The target is an ArsR family transcriptional regulator from bacteria.

Target sequence: MYQLQEIFKALSDETRLRILKLLEEGEVCVCELMQVLEMPQSTISRHMNILKRAGLVRGRRKGKWVHYRLQAADFNPYARPLLELIDGLLEDNEAVKRDREALKRAVKMSLVPRGSSPSKKE

Starting binder sequence: RRRRIRRRVRRLFRLIEKEAKETNPKLNDKERKYFRRVEKSIRKFEKAAEEAEEAEDSDDPEERRRARRELDKIFFDLLRNIQKFVLSLEKQ

This is the structural model for those sequences.
Amino acid sequence: MYQLQEIFKALSDETRLRILKLLEEGEVCVCELMQVLEMPQSTISRHMNILKRAGLVRGRRKGKWVHYRLQAADFNPYARPLLELIDGLLEDNEAVKRDREALKRAVKMSLVPRGSSPSKKE
Amino acid sequence: RRRRIRRRVRRLFRLIEKEAKETNPKLNDKERKYFRRVEKSIRKFEKAAEEAEEAEDSDDPEERRRARRELDKIFFDLLRNIQKFVLSLEKQ
Repeated sequence: MYQLQEIFKALSDETRLRILKLLEEGEVCVCELMQVLEMPQSTISRHMNILKRAGLVRGRRKGKWVHYRLQAADFNPYARPLLELIDGLLEDNEAVKRDREALKRAVKMSLVPRGSSPSKKE
Repeated sequence: RRRRIRRRVRRLFRLIEKEAKETNPKLNDKERKYFRRVEKSIRKFEKAAEEAEEAEDSDDPEERRRARRELDKIFFDLLRNIQKFVLSLEKQ
């Protein structure tokens, strides 16, 4: 019952559903989520903790930033069925479409400056 | 052909039903009321998913988008009804 309560609480928020749809494109840096969702890191981290407790995402540190990906954790038997159901939904949702375009821009900006550390040269 | 969404929601509902029965084999009247609302929401979602699949054959891209948006709206209603049912199972 706890896993069922946790996962449906996690899905009761529009921002968290947008995060899940963004992560379907692949692993995303917390900095990119901040840029796309226009939210401070503390707010993103709170949402990500809720999603992690529900068994829907996993984070790992990669250099300066935490990176997140979808991961249906074994401890929550609802996680995989829910992620699979959501995968076919919300594709025409206007916020999801705008988020995906914004992510493309955020990734382009991140890859150029961080890969060579040119910001450190200044 | 694109019946995967309908089958996926049915699978999810069976998992919820199994957990509810294992936690409380005799639902009270309030819990049964919420469970019936979830069942109704599942049927609405399945019908909307069928209509969205049929709309994919339309030459009108706006008709296709409208059907998918309606499916998304009904999906949000389904999530809310499931949450209400799950909360009704919490005894203070």

All structures and outcomes here are computed rather than measured, with each effect judged by comparing how the predicted interfaces score.

## Trial 1

What does F76->L, in the binder's third helix, do to the starting design?

Result: It is predicted to strengthen binding. The phenylalanine touches target L17 and L90, whereas leucine keeps only L90, and binder L79 now reaches L17. The smaller side chain may let its neighbor settle against this nonpolar patch. The mutant becomes the working design.

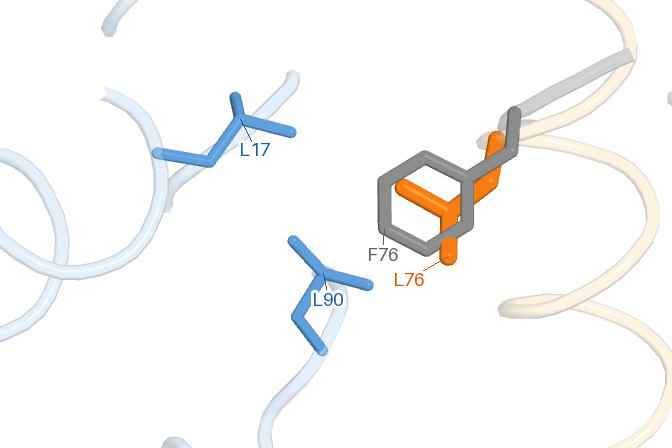
F76->L beside target L17 and L90, with the old side chain in gray, the new one in orange and target residues in blue. The close-ups each come from a single predicted structure, whose polar contacts are dashed; some don't hold up in repeat predictions, and the text doesn't count them.

## Trial 2

How does the working design respond to I82->A in helix 3?

Result: The mutant is predicted to bind more weakly. Alanine still meets target F8, but probably covers less of the ring than isoleucine does. Binder L12 also loses F8, while binder I5 and V9 lose target L89 and L85, respectively. I82 stays.

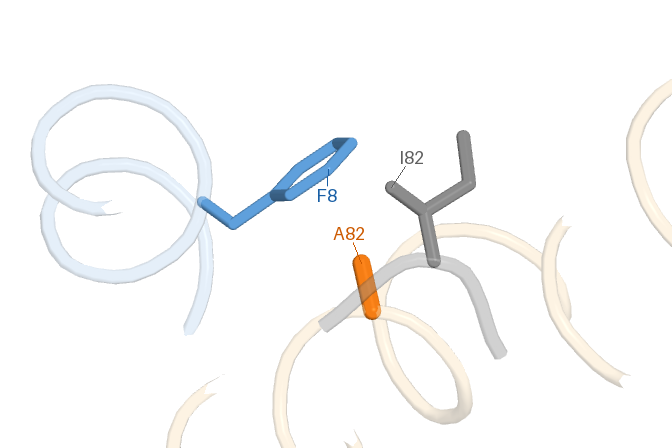
I82->A next to target F8.

## Trial 3

What happens when D72->P and L76->Q are made together in helix 3?

Result: The pair is far inferior by the score and is dropped. Proline still touches target L90 but cannot make the aspartate's hydrogen bond to its backbone. Glutamine gives up the leucine's contact with L90, and binder R68 loses its salt bridge to target D92. Proline may also strain the helix, though the two mutations' effects cannot be separated here.

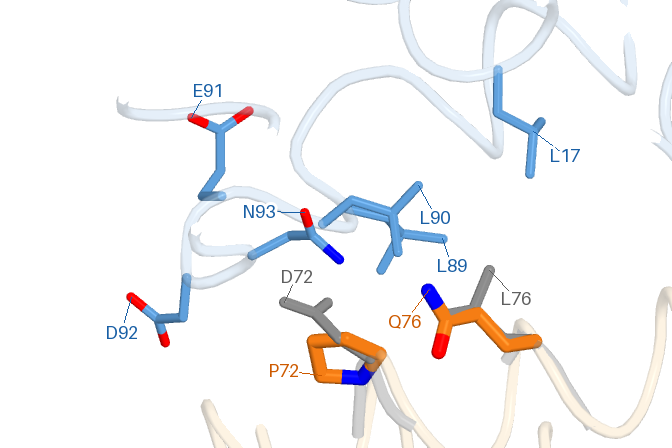
D72->P and L76->Q with target L17, L89, L90, E91, D92 and N93.

## Trial 4

How does F45->W in helix 2 fare alongside R68->K in helix 3?

Result: Together they are predicted to diminish binding greatly. Tryptophan keeps the contact with target L89 and adds L85. Lysine preserves the salt bridge to target D92 but no longer rests against that residue. Binder L12 loses target F8 and L82, and binder E19 loses its packing against target Y78. The larger ring might displace helix 1, but neither mutation is tested alone. Both are discarded.

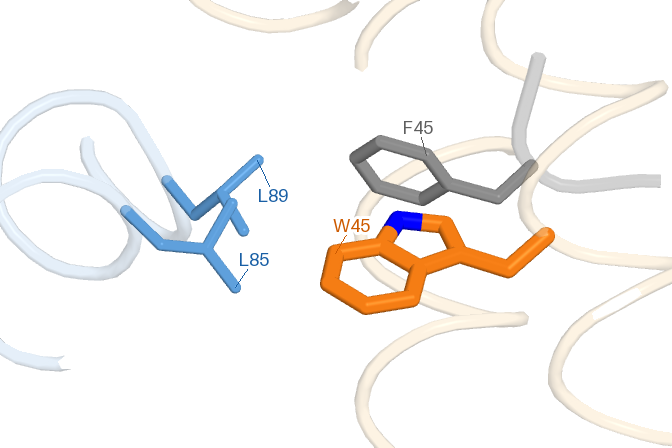
F45->W near target L85 and L89.

## Trial 5

What follows from Q83->L and L89->M, both late in the binder's third helix?

Result: This design is predicted to bind more tightly. Position 83 trades target S12 for F8 and K9, while position 89 stays against target M1. Binder E19 gains target L4, and binder V86 gains a backbone hydrogen bond to target Q5, although binder L15 loses one to target Y78. Leucine plausibly suits the aromatic ring and the lysine's hydrocarbon stem, but the credit belongs to the pair. Both join L76 in the working design.

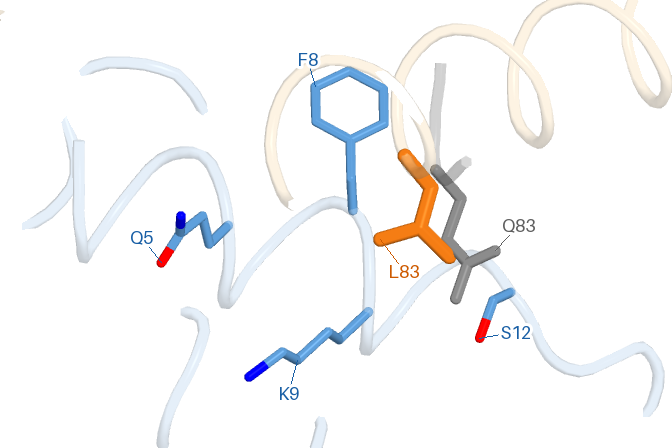
Q83->L among target Q5, F8, K9 and S12.

## Trial 6

What is the effect of L15->M in the binder's first helix?

Result: Predicted binding is about the same. Like leucine, methionine lies against target Y78 and P81, and it adds contact with P77 and a backbone hydrogen bond to Y78. The extra contacts bring no clear benefit, so L15 is retained.

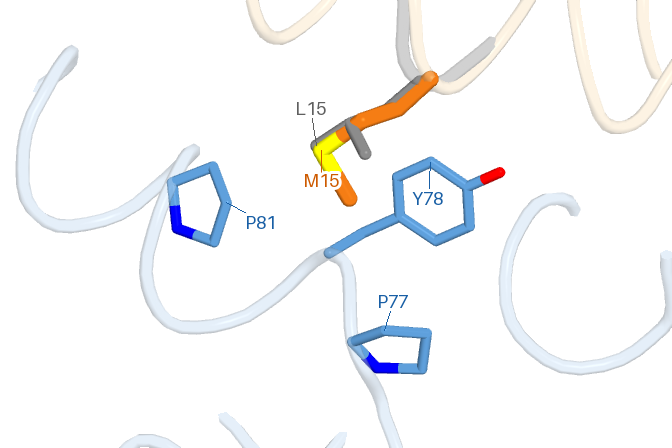
L15->M beside target P77, Y78 and P81.

## Trial 7

What if L15->M is combined with L87->N in helix 3?

Result: The score hardly moves. M15 again adds target P77 and the backbone bond to Y78. Binder L87 only grazes target Q5 and K9, whereas asparagine forms a hydrogen bond with Q5. Binder V86 loses its own bond to Q5, so one may simply replace the other. Neither mutation is kept.

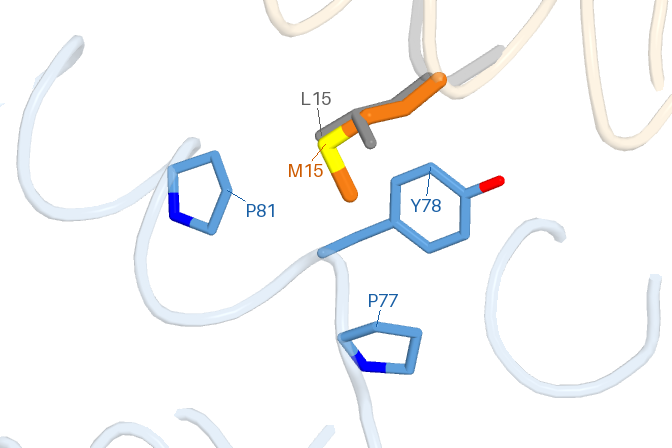
L15->M, one mutation of this pair, with target P77, Y78 and P81.

## Trial 8

How does D72->L in helix 3 compare with the working design?

Result: It is predicted to weaken binding sharply. Leucine remains against target L90, but the hydrogen bond to that backbone disappears. Binder L76 gains target S12 and E14, and binder L79 also gains S12. Meanwhile binder R8 stops packing against target E84, and binder L15 leaves target Y78 and P81. Proline removes the same bond in trial 3, which suggests that the aspartate holds the binder in position. D72 stays.

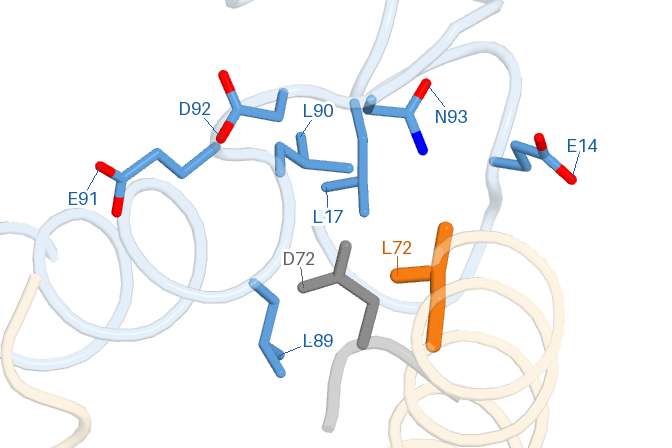
D72->L with target E14, L17 and the stretch from L89 to N93.

## Trial 9

What comes of pairing L15->M with E22->R, both in helix 1?

Result: The calculation has no real preference. M15 touches target Y78 and P81, as leucine does. Binder E22 has no stable partner on the target, and arginine only brushes target M1. Binder E19 loses its hydrogen bond and packing with Y78, at no evident net cost. The working design is unchanged.

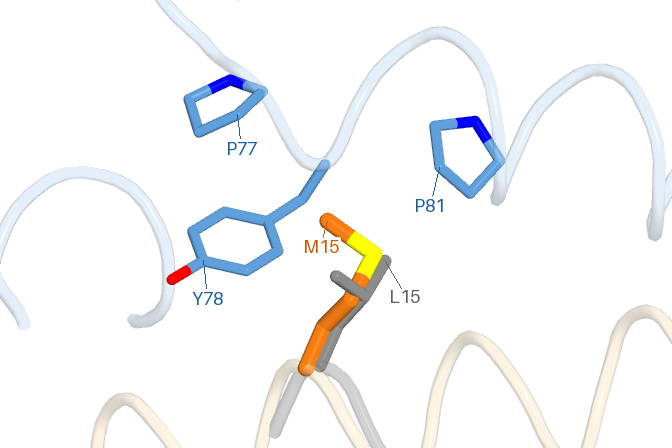
The L15->M mutation near target P77, Y78 and P81.

## Trial 10

What does F45->T do in the binder's second helix?

Result: Binding is predicted to stay roughly level. Phenylalanine leans on target L89, while threonine makes no lasting contact. The ring seems dispensable, perhaps because binder L71 and F75 also cover that leucine. The mutation is not adopted.

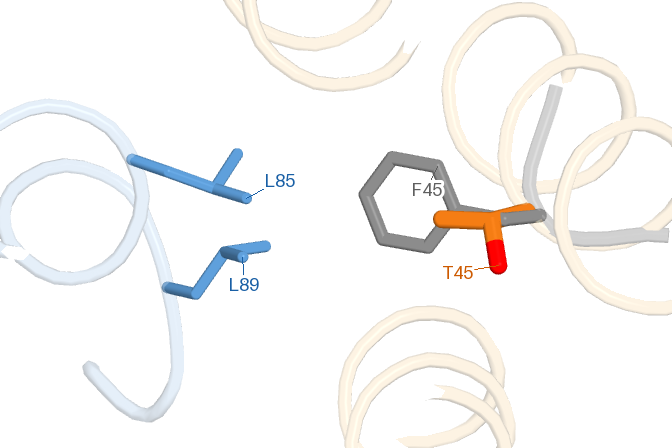
F45->T shown with target L85 and L89.

## Trial 11

How does the binder fare with T23->V in helix 1 and E90->L in its terminal loop?

Result: The combination is disfavored by the calculation. Valine touches target M1 as threonine does, and leucine rests on target Q5, which the glutamate scarcely reaches. Binder L15 and I16 gain interactions with target Y78, but binder L12, E19 and L79 lose target F8, L4 and L17, respectively. Those losses may outweigh the gains, and either mutation could be responsible. Both are set aside.

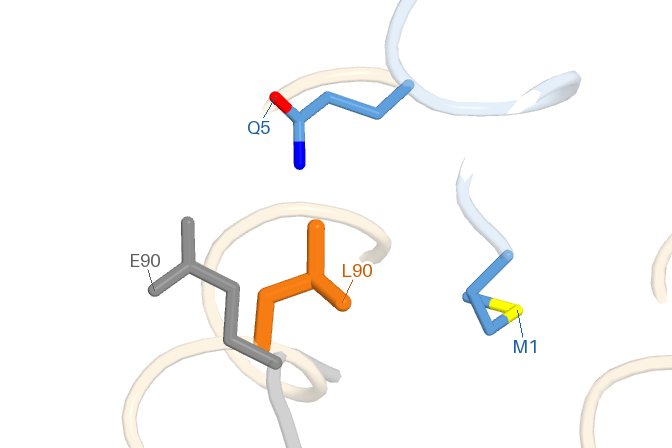
E90->L next to target M1 and Q5.

## Trial 12

What happens when L15->M is joined by E62->R in helix 3?

Result: The two designs score about equally. Methionine adds target P77 and the backbone bond to Y78, while position 62 has no steady hold on the target with either charge. Neither mutation is carried forward.

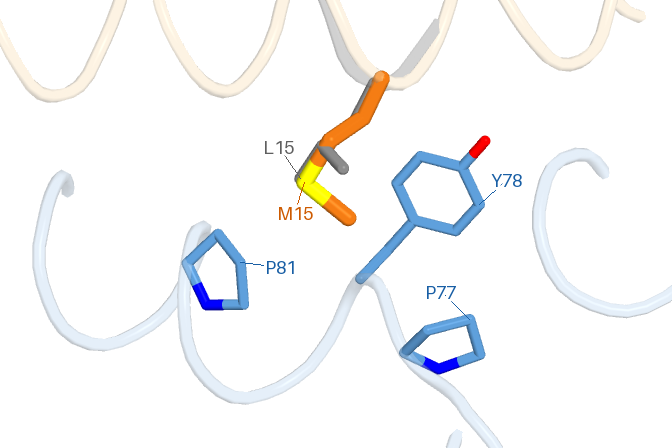
L15->M in this variant, alongside target P77, Y78 and P81.

## Trial 13

How does L15->M perform with K30->E in helix 2?

Result: Little change in binding is predicted. M15 makes the same added contacts as in trial 12. Neither lysine nor glutamate at position 30 engages the target, which probably explains why the charge reversal is tolerated. The working design stays as it is.

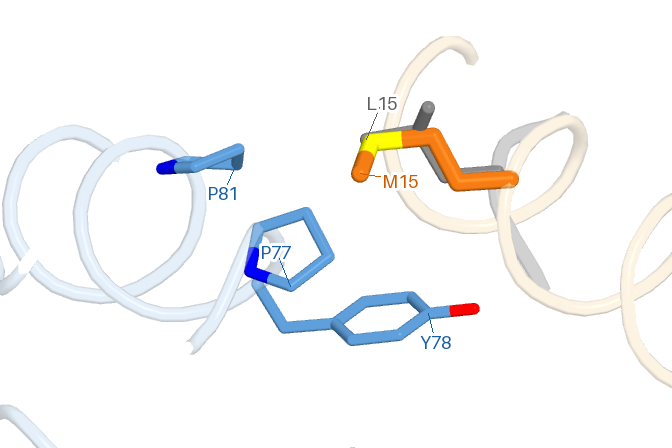
Target P77, Y78 and P81 around the L15->M mutation.

## Trial 14

What is the outcome of F45->N in helix 2 together with I82->V in helix 3?

Result: This variant is inferior by the score and is not kept. Asparagine gives up target L89. Valine still meets target F8, but binder I16 loses that ring. Since threonine at position 45 sheds the same L89 contact harmlessly, the shorter side chain at 82 is the likelier cause, though an effect of asparagine cannot be excluded.

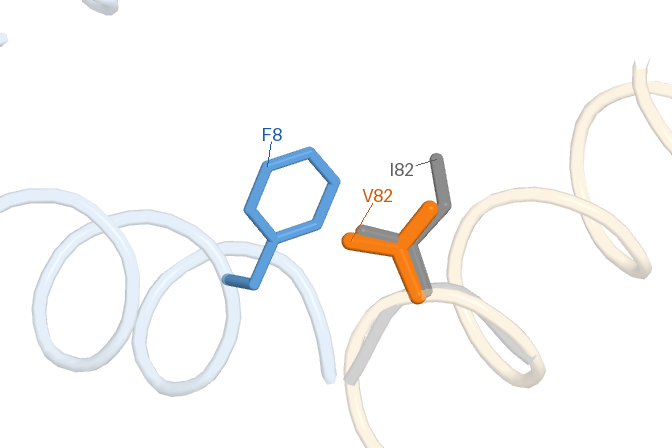
I82->V beside target F8.

## Trial 15

What if I82->V is instead paired with F75->I, also in helix 3?

Result: These mutations are predicted to diminish binding. Binder F75 spans target L85, I86 and L89, whereas isoleucine reaches only L89. V82 keeps target F8. Nearby, binder I5 replaces V9 against target L85, and target L89 loses binder F45 and L71 while gaining D72. Reduced nonpolar coverage at either mutated site could explain the outcome. F75 and I82 remain.

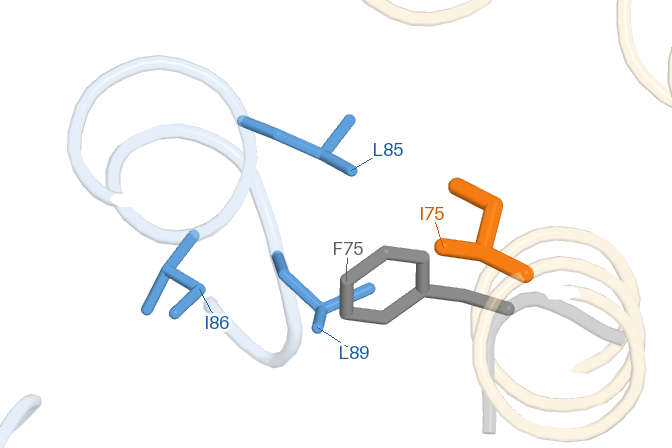
F75->I with target L85, I86 and L89.

## Trial 16

How does A52->V in helix 2 affect the binder?

Result: Predicted binding is essentially unaltered. Neither alanine nor valine makes a stable contact with the target, so the added bulk appears to have nothing there to cover. A52 is retained.

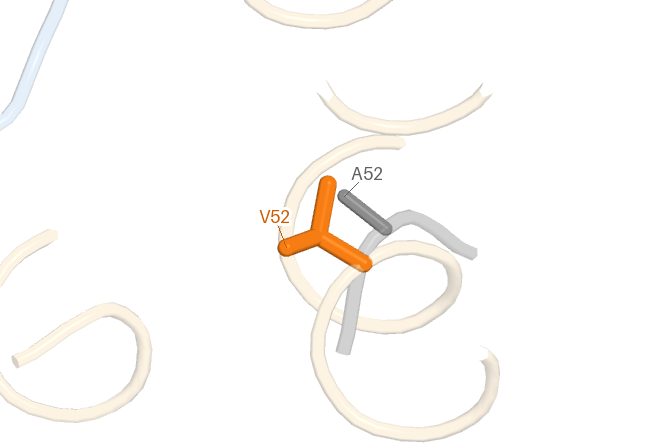
A52->V, with no target residue close enough to draw.

## Trial 17

What does the charge reversal R43->D do in helix 2?

Result: By the score, it makes little difference. Position 43 has no consistent target partner before or after. Binder R69 loses a salt bridge to target E94 and binder L79 loses target L11, and the contacts do not explain why this costs so little. R43 stays.

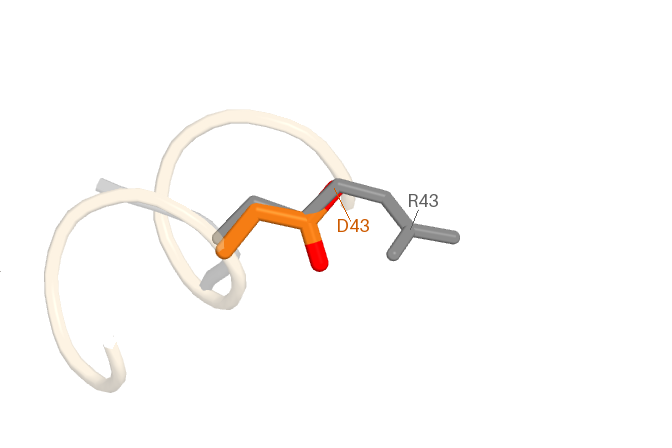
R43->D, with no target residue near enough to appear.

## Trial 18

What follows from N81->Q in helix 3?

Result: The mutant is predicted to bind about as well as the working design. Glutamine extends the amide side chain by one carbon, but like asparagine it finds no lasting contact with the target. It is not adopted.

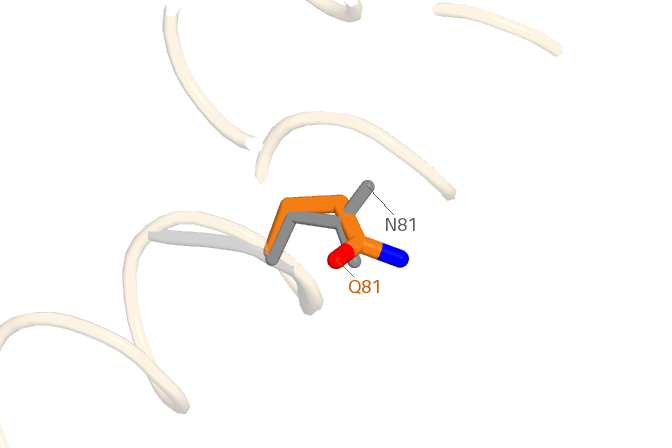
N81->Q, with no target residue within drawing range.

## The final design and what the target wants

The best design overall carries F76->L, Q83->L and L89->M. It is far superior to the start by the score, and its interface is predicted with confidence.

Final binder sequence: RRRRIRRRVRRLFRLIEKEAKETNPKLNDKERKYFRRVEKSIRKFEKAAEEAEEAEDSDDPEERRRARRELDKIFLDLLRNILKFVLSMEKQ

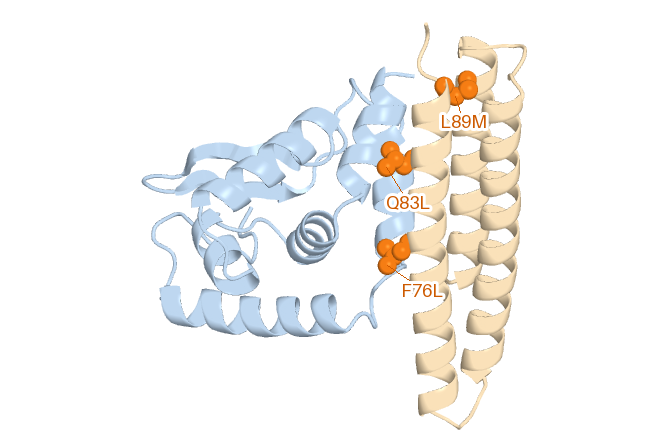
The whole final complex, with the target in pale blue, the binder in pale orange and the side chains that differ from the start as orange spheres.

The predictions favor a largely nonpolar face built from binder helices 1 and 3. Binder L12, I16, L79, I82 and L83 surround target F8, while the aromatic binder F75 spans target L85, I86 and L89. Leucine is preferred to phenylalanine at binder position 76, against target L90. Leucine at 83 and methionine at 89 are favored as a pair.

Among the polar contacts, the best supported is the hydrogen bond from binder D72 to the backbone of target L90. The model also retains salt bridges from binder R11 and R68 to target E84 and D92, and hydrogen bonds from binder R8 and E19 to the backbones of target E84 and M1, though none of these four binder residues is mutated alone.

The calculation disfavors replacing binder D72 with a nonpolar residue or shrinking I82. It also disfavors the pairs containing L76->Q, F75->I, F45->W with R68->K, and T23->V with E90->L, where individual blame is uncertain. Methionine at 15, threonine at 45 and mutations away from the interface offer no clear gain. Overall, the predictions favor a binder that keeps target F8 well covered and an aspartate bonded to the target's L90 backbone.